# Nanobody variants against an AA1-like domain protein from Coniochaeta

This page follows a nanobody (VHH) aimed at the AA1-like domain-containing protein from Coniochaeta.

Target: MHLPTILPTLALLLTTASAAVIQRQNDPHVLDFRTWGSSDCGQDNQGIWTFTESDVTGECKHFADYGVVVNSLSLVSLTQPSNHTLQVFWSDDCDSMDYHFPTPDRSCFAPPEGINLKAFRIN

Starting nanobody: QVQLQESGGGLVQAGGSLRLSCAASEHISRFYILGWFRQAPGKEREFVAAIRVGDDRTYYADSVKGRFTISRDNAKRTQYLQMSSLKPEDTAVYYCAASRKGGNISYSETYTYWGQGTQVTVSS

Predicted complex (target, then binder):
Amino acid sequence: MHLPTILPTLALLLTTASAAVIQRQNDPHVLDFRTWGSSDCGQDNQGIWTFTESDVTGECKHFADYGVVVNSLSLVSLTQPSNHTLQVFWSDDCDSMDYHFPTPDRSCFAPPEGINLKAFRIN
Amino acid sequence: QVQLQESGGGLVQAGGSLRLSCAASEHISRFYILGWFRQAPGKEREFVAAIRVGDDRTYYADSVKGRFTISRDNAKRTQYLQMSSLKPEDTAVYYCAASRKGGNISYSETYTYWGQGTQVTVSS
Repeated sequence: MHLPTILPTLALLLTTASAAVIQRQNDPHVLDFRTWGSSDCGQDNQGIWTFTESDVTGECKHFADYGVVVNSLSLVSLTQPSNHTLQVFWSDDCDSMDYHFPTPDRSCFAPPEGINLKAFRIN
Repeated sequence: QVQLQESGGGLVQAGGSLRLSCAASEHISRFYILGWFRQAPGKEREFVAAIRVGDDRTYYADSVKGRFTISRDNAKRTQYLQMSSLKPEDTAVYYCAASRKGGNISYSETYTYWGQGTQVTVSS
């Protein structure tokens, strides 16, 4: 069921926020990113990674735990306003200097040629 | 303990439609992601569809995009998979799943809670 898209945008923010968003506000969405097996964000689409505030623990997370080899990535959304960043690594741990902070503009990031992304952290 | 129970599976002719339901033992607003997976004989379980509870954003496997629709009804503690234009290759056991945490929506490792499965058979 769909309300008129434009006029009730403010009403949707005010009214739909009452039930579903109140439950959402206890653990709000933080960011989404997409990964690919190709290095150009064009082939072997591996789907969307989505995270909430409760997922932001500073823990180093490994793409290999999901059985994927990641060669490119784009940050699809970052809920605003935000102090959070996505940090992606082409090393096995999140303490190395081999990292990048993708921008939330859907631009494609790939690590140096012949290297895959191995870990990520949400700050 | 969270329990998920699928229903609505069965035999249907190619080109037909079927609606699967998944009832949860708790309010589905307590989950972050609700999803459907399927497994055909001799194949690995594969992603079908997911819905993000807070904003109802939906995600689909390429093989079902445009034919399947995931939705939810909080009052009934139920998620749904509406399947249309069914093909013999859609024949599988369909599992509903849920997670309280984030991860890759397409990967079974993200989902903590699983139903027991319902058989969908599409005859040619």

Residues are numbered sequentially along each chain. Both the structures of the complexes and the verdicts on binding were computed from models and how their interfaces scored; nothing was measured.

## The site

The nanobody faced a strand of the target running from Q46 to T52, whose backbone was open to pairing and whose side chains included I48, W49 and T50. D32 and R34 lay in strands too, D55, D65 and Y66 in helices, and H29, N45 and V68 in loops. The site therefore offered greasy, polar and charged patches close together.

In the starting design, CDR3 ran along the strand: the backbones of G103 and I105 paired with those of T50 and I48. N104 and Y107 reached toward W49, Q46 and V68. From CDR1, Y32 and I33 met T50, and from CDR2, R52 faced D32 and H29 while Y59 rested on I48. The starting design was the first working design.

## Y32, its neighbour I33, and Y107

Y32M+T110Y was predicted to be strongly damaging, so the starting design stayed in place. In CDR1, Y32 had lain against target residues R24, T50, F51 and T52 and hydrogen-bonded to T50. T110, late in CDR3, had only grazed Y66 of the target. The model of this variant gave no reliable placement, so its new contacts cannot be read. One likely factor is that methionine has no hydroxyl with which to replace tyrosine's hydrogen bond, though T110Y may have contributed.

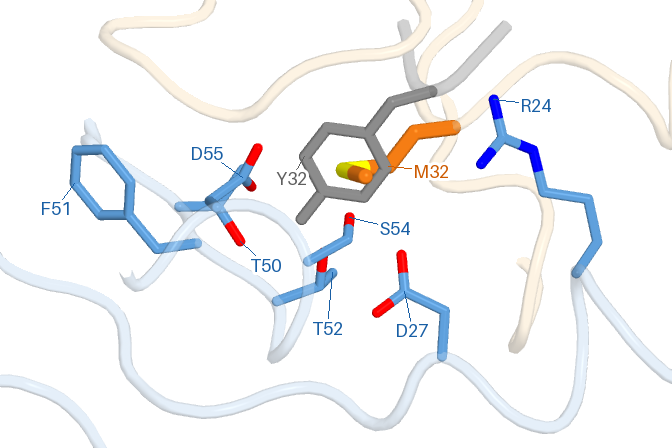
Close-up of Y32M near target residues R24, T50, F51 and T52, with the old side chain gray, the new one orange and the target's residues blue. Only one of the repeated predictions is pictured each time, with dashes for its possible hydrogen bonds; a bond that most other predictions lack is treated as absent in the text.

I33L+Y107F was predicted to be advantageous, and both substitutions entered the working design. In CDR1, L33 kept the contact with T50 that I33 had made. In CDR3, Y107 had touched Q46 and V68; F107 instead met W49, Y66 and V68. Elsewhere, I105 gained packing on I48 and E109 lost its contact with Y66. Phenylalanine lacks tyrosine's polar hydroxyl, which probably suits the aromatic surroundings of W49 and Y66. The pair was not separated, so the gain belongs to both.

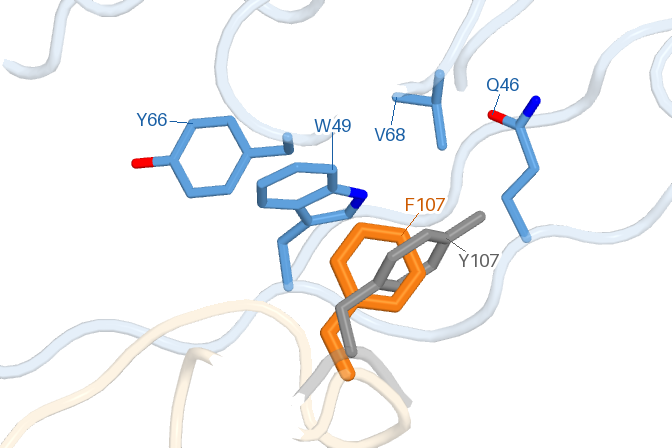
Close-up of Y107F with target residues Q46, W49, Y66 and V68.

For Y32I+Y59Q, the prediction was strongly damaging, and the working design did not change. Y32 had been hydrogen-bonding to T50 and packing on T50 and T52; I32 kept only the contact with T52. In CDR2, Y59 had packed on I48, while Q59 made little more than passing contact there. Isoleucine offers neither an aromatic ring nor a hydroxyl, a plausible reason for the weaker hold around T50. Q59 may also have played a part.

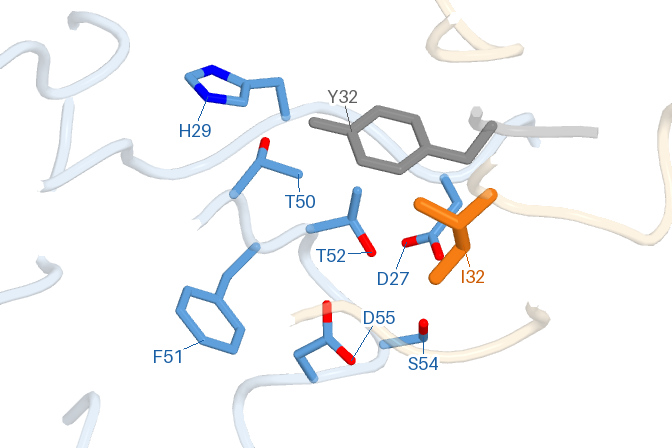
Close-up of Y32I with target residues H29, T50, F51 and T52.

## R52, K101 and N104

R52F+K101N was predicted to be damaging, though not among the severest losses, and was set aside. R52, in CDR2, had formed a salt bridge with target residue D32 and a hydrogen bond to T50. F52 packed on T50 but kept neither interaction. At position 101 in CDR3, contact with D55 was marginal before and after, with S54 now also grazed. R57 of the nanobody formed a new salt bridge with D32, while I105 lost its packing on T50. The likely weakness of F52 is that it carries no positive charge to answer D32; the rescue by R57 was apparently not enough.

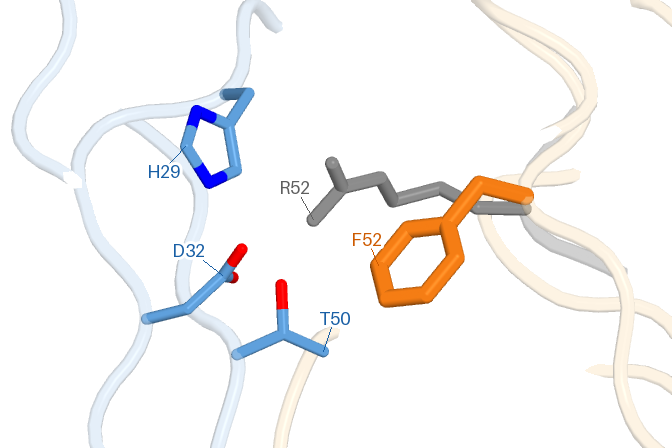
Close-up of R52F with target residues H29, D32 and T50.

R57S+N104L was predicted to be advantageous and became the working design. R57, in CDR2, had no steady contact with the target, and neither did S57. In CDR3, the side chain of N104 had hydrogen-bonded to the backbone of Q46 while packing on W49. L104 gave up that bond and packed on G47, W49 and Y66. F107 lost its contacts with W49 and V68 but still had Y66. A greasy leucine probably suits this patch better than a polar asparagine. The contacts point to position 104, but R57S was never tested apart from it.

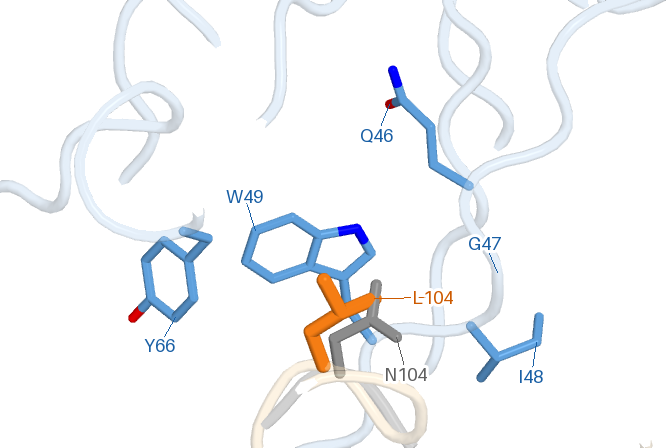
Close-up of N104L with target residues Q46, G47, W49 and Y66.

I28T+K101R was predicted to be tolerated, with essentially no change, and was not carried forward. Position 28, in CDR1, had no steady contact with the target as either isoleucine or threonine. K101 only brushed D55, and R101 did the same. Lysine and arginine are both positively charged, so a near-neutral result at this marginal contact is unsurprising.

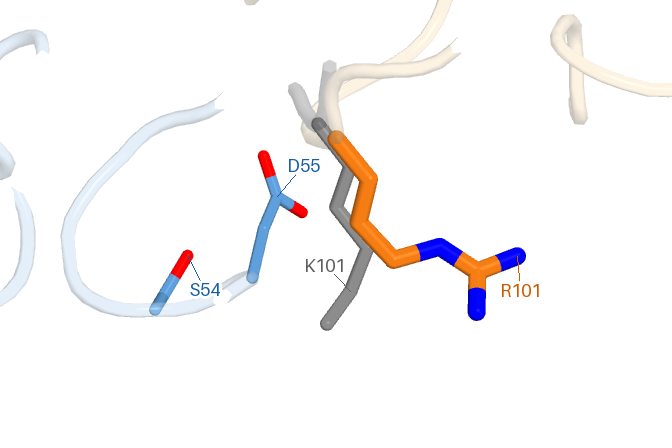
Close-up of K101R with target residues S54 and D55.

S29D+R52H was predicted to be strongly damaging, leaving the working design as it was. R52 had again supplied the salt bridge with D32 and the hydrogen bond to T50; H52 lost both and merely grazed T50. In CDR1, position 29 had only a marginal contact with target residue R24 before and after. L104 also lost its packing on Y66. Histidine is shorter than arginine and mostly uncharged at neutral pH, which probably makes it a poor partner for D32. The share due to S29D is unknown.

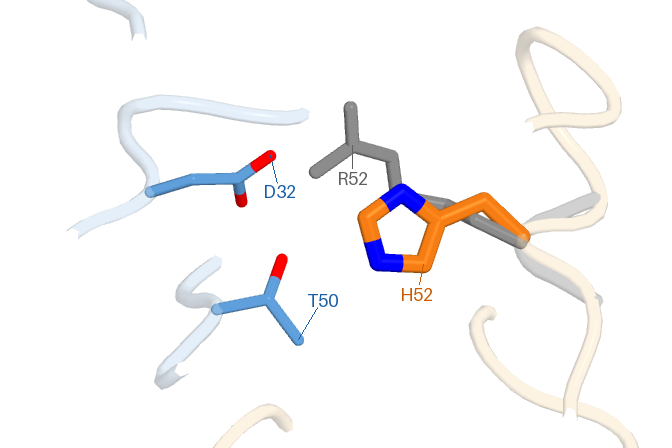
Close-up of R52H with target residues D32 and T50, the old binder laid onto the new pose.

## CDR1 at 32 and 33, and the CDR3 strand

Y32F+L33P was predicted to be strongly damaging and was not adopted. F32 still packed on T52, but the hydrogen bond to T50 and the packing there were gone. L33 had packed on T50, whereas P33 had no steady contact. R52 gained packing on H29, and L104 lost Y66. Phenylalanine keeps tyrosine's ring but not its hydroxyl, so the result is consistent with the hydroxyl mattering. It does not prove the point, because L33P removed a contact as well.

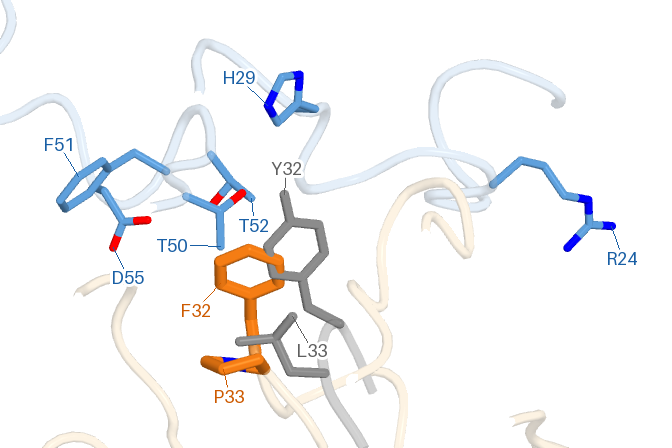
Close-up of Y32F+L33P with target residues H29, T50, F51 and T52.

With G102Q+L104F, the prediction was strongly damaging, and the working design held. G102, in CDR3, had used its backbone to hydrogen-bond to D55, and L104 had packed on G47, W49 and Y66. No trustworthy arrangement emerged for either new residue. Both replacements are bulkier than the originals, so crowding is a possible cause, but the model cannot show which substitution did the harm.

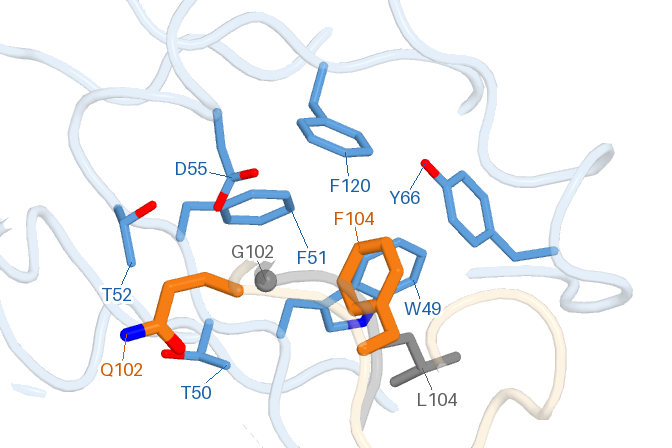
Close-up of G102Q+L104F with target residues W49, T50, D55 and Y66, the variant laid onto the earlier design's pose.

Y32Q+G103N was predicted to be strongly damaging, and neither substitution was kept. Y32 had combined packing on T50 and T52 with a hydrogen bond to T50; G103 had paired backbone to backbone with T50. The predicted placement was again too uncertain to read contacts for Q32 or N103. Glutamine can form hydrogen bonds but has no aromatic ring, which may be part of the cost. G103N altered a second anchor at the same time, so the blame cannot be divided.

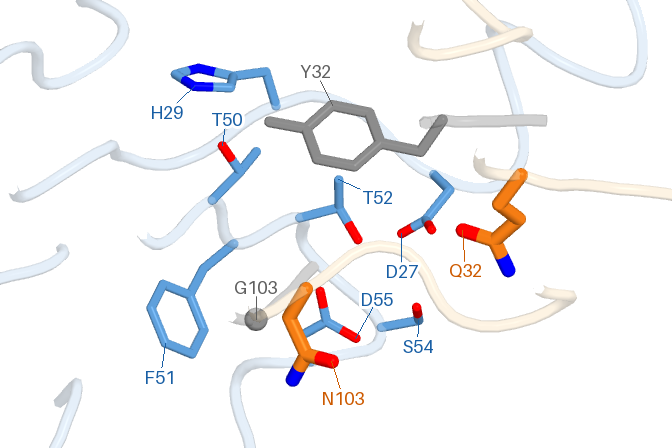
Close-up of Y32Q+G103N with target residues T50, F51, T52 and D55.

I105R+S106K was predicted to be strongly damaging, and the working design stayed the same. I105 had paired its backbone with that of I48 and packed on I48 and T50. Next to it, the side chain of S106 had hydrogen-bonded to the backbone of Q46. Once more the model was too unsure to assign new contacts. The probable difficulty is that two long, charged side chains replaced a greasy one and a small polar one.

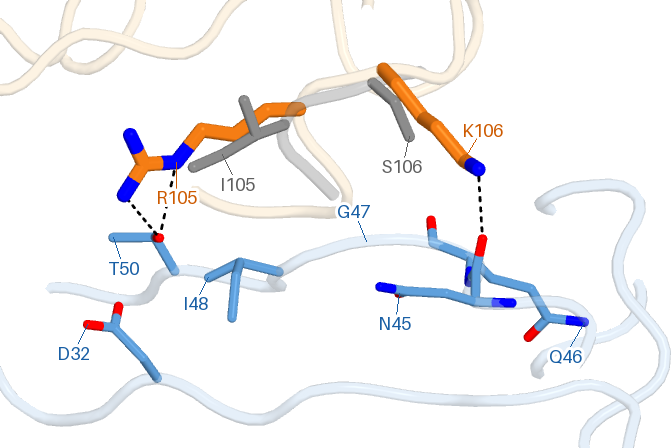
Close-up of I105R+S106K with target residues Q46, G47, I48 and T50.

## CDR2 beside I48 and R34

G54T+Y59D was predicted to be advantageous, and the working design took on both substitutions. Position 54 made no steady contact with the target before or after. Y59 had packed on I48; D59 instead formed a salt bridge with R34 of the target, and its side chain hydrogen-bonded to the backbone of I48. D62, in the nanobody framework, gained a hydrogen bond to N45, while I105 lost its packing on T50. The negative charge of aspartate opposite the positive charge of R34 is the likeliest benefit. G54T was not tested alone, so its effect remains open.

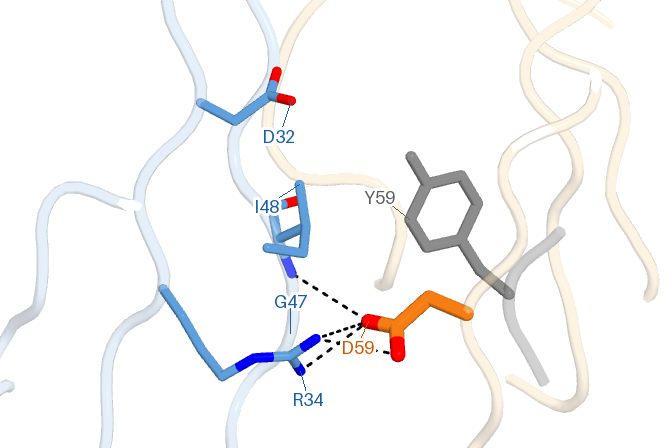
Close-up of Y59D with target residues D32, R34, G47 and I48.

## Y32 again, and I105 against I48 and T50

Y32P+L33F was predicted to be strongly damaging and was left out of the working design. P32 retained packing on T52 but lost T50 entirely. F33 packed on T50, as L33 had. R52 gained packing on H29, and D62 lost its hydrogen bond to N45. Proline has neither the ring nor the hydroxyl of tyrosine, which probably explains some of the loss, although L33F could have added to it.

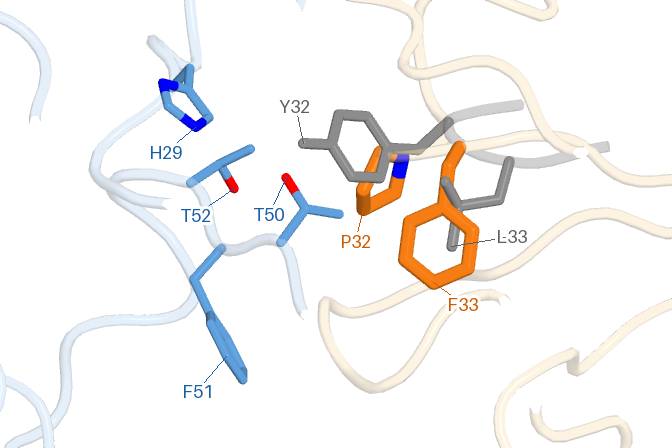
Close-up of Y32P+L33F with target residues H29, T50, F51 and T52.

Y32S+I105L was predicted to be strongly damaging, so the working design was retained. S32 made no steady contact with the target. L105 preserved the backbone pairing with I48 and the packing there, and added packing on T50. R52 also gained packing on H29, and D59 on I48. Serine has a hydroxyl but is far smaller than tyrosine, so it probably could not fill the same space. The extra contacts elsewhere did not make up the predicted loss.

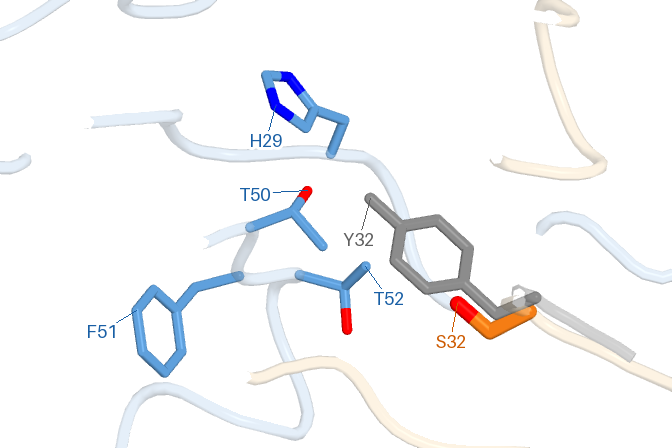
Close-up of Y32S with target residues H29, T50, F51 and T52.

G102Q+I105L was predicted to be strongly damaging, and the working design again stood. Q102 lost the backbone hydrogen bond to D55, yet packed on T50, F51, T52 and D55 and hydrogen-bonded to T52. L105 kept its pairing with I48 and packed on both I48 and T50. D59 gained packing on I48, and D62 packed on N45. On contacts alone this interface looked richer, so they do not explain the verdict; the lost bond to D55 is only a candidate.

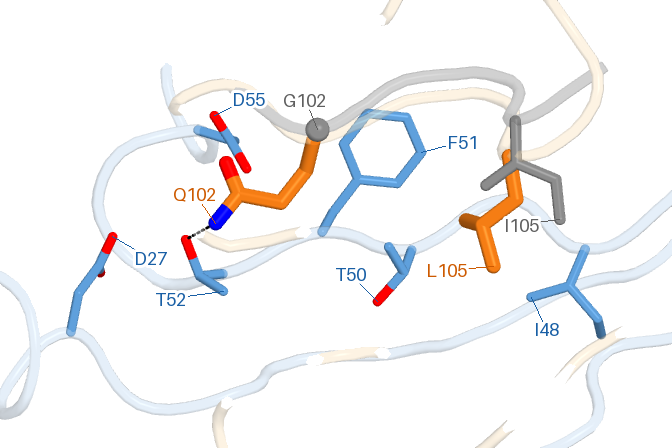
Close-up of G102Q+I105L with target residues I48, T50, T52 and D55.

I105L+F107V was predicted to be damaging, a plain loss rather than a large one, and was not carried forward. L105 kept the backbone pairing with I48, but its side chain packed on T50 instead of I48. V107 still packed on Y66, as F107 had. Away from the substitutions, D59 lost both its salt bridge with R34 and its hydrogen bond to I48, and D62 lost N45. Valine is smaller than phenylalanine and not aromatic, so it may have supported the region around Y66 less well. Why the CDR2 contacts disappeared is not evident.

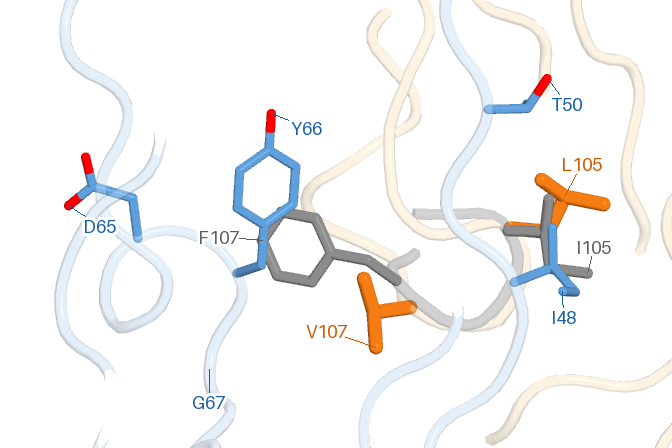
Close-up of I105L+F107V with target residues I48, T50, D65 and Y66.

## The final design

The best design overall was the working design formed by G54T+Y59D on top of the earlier gains. It differed from the start by I33L, G54T, R57S, Y59D, N104L and Y107F, and was predicted to be strongly advantageous over it. Whether it binds in reality is unknown.

Final nanobody: QVQLQESGGGLVQAGGSLRLSCAASEHISRFYLLGWFRQAPGKEREFVAAIRVTDDSTDYADSVKGRFTISRDNAKRTQYLQMSSLKPEDTAVYYCAASRKGGLISFSETYTYWGQGTQVTVSS

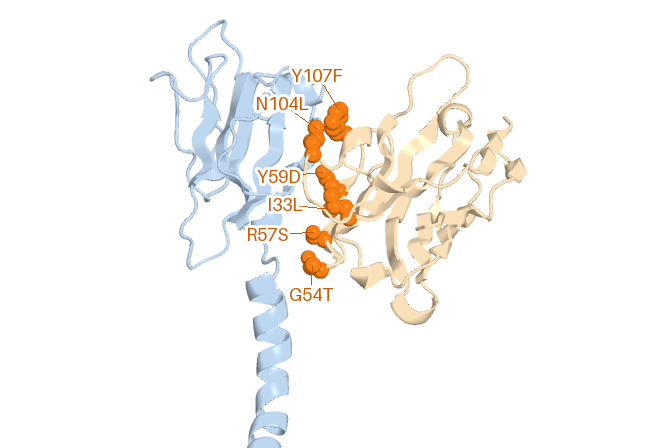
The whole final complex, with the target pale blue, the binder pale orange and the side chains that differ from the start shown as orange spheres.

## What this target wants from a binder

The predictions favor tyrosine at position 32, where an aromatic ring and a hydroxyl together serve T50 and T52. Methionine, isoleucine, phenylalanine, glutamine, proline and serine all appeared in strongly damaging variants. Each came with a second substitution, so the evidence is consistent rather than clean. Beside it, position 33 seems to want a greasy side chain on T50. Isoleucine and leucine both served; phenylalanine and proline were seen only alongside a changed Y32.

At position 52 the predictions favor arginine, long and positively charged, facing D32 and T50. Neither phenylalanine nor histidine replaced it well. At position 59, aspartate is favored for its charge opposite R34, with the caveat that it arrived with G54T.

Along CDR3, small residues appear to suit the backbone contacts: G102 with D55 and G103 with T50. Bulkier replacements there fell in damaging variants, though never alone. Leucine at 104 and phenylalanine at 107 suit the greasy patch around W49 and Y66, while a larger ring at 104 or a smaller side chain at 107 looks risky. Isoleucine at 105 is the safer choice: leucine kept the backbone pairing but appeared only in damaging pairs, so its own effect is unresolved. Long positive side chains at 105 and 106 are best avoided.

Positions 28 and 101 look more permissive, since I28T+K101R changed almost nothing. Finally, a new contact is not a gain by itself. G102Q+I105L added several and was still predicted to be much worse, so the predictions favor protecting the established anchors before adding new ones.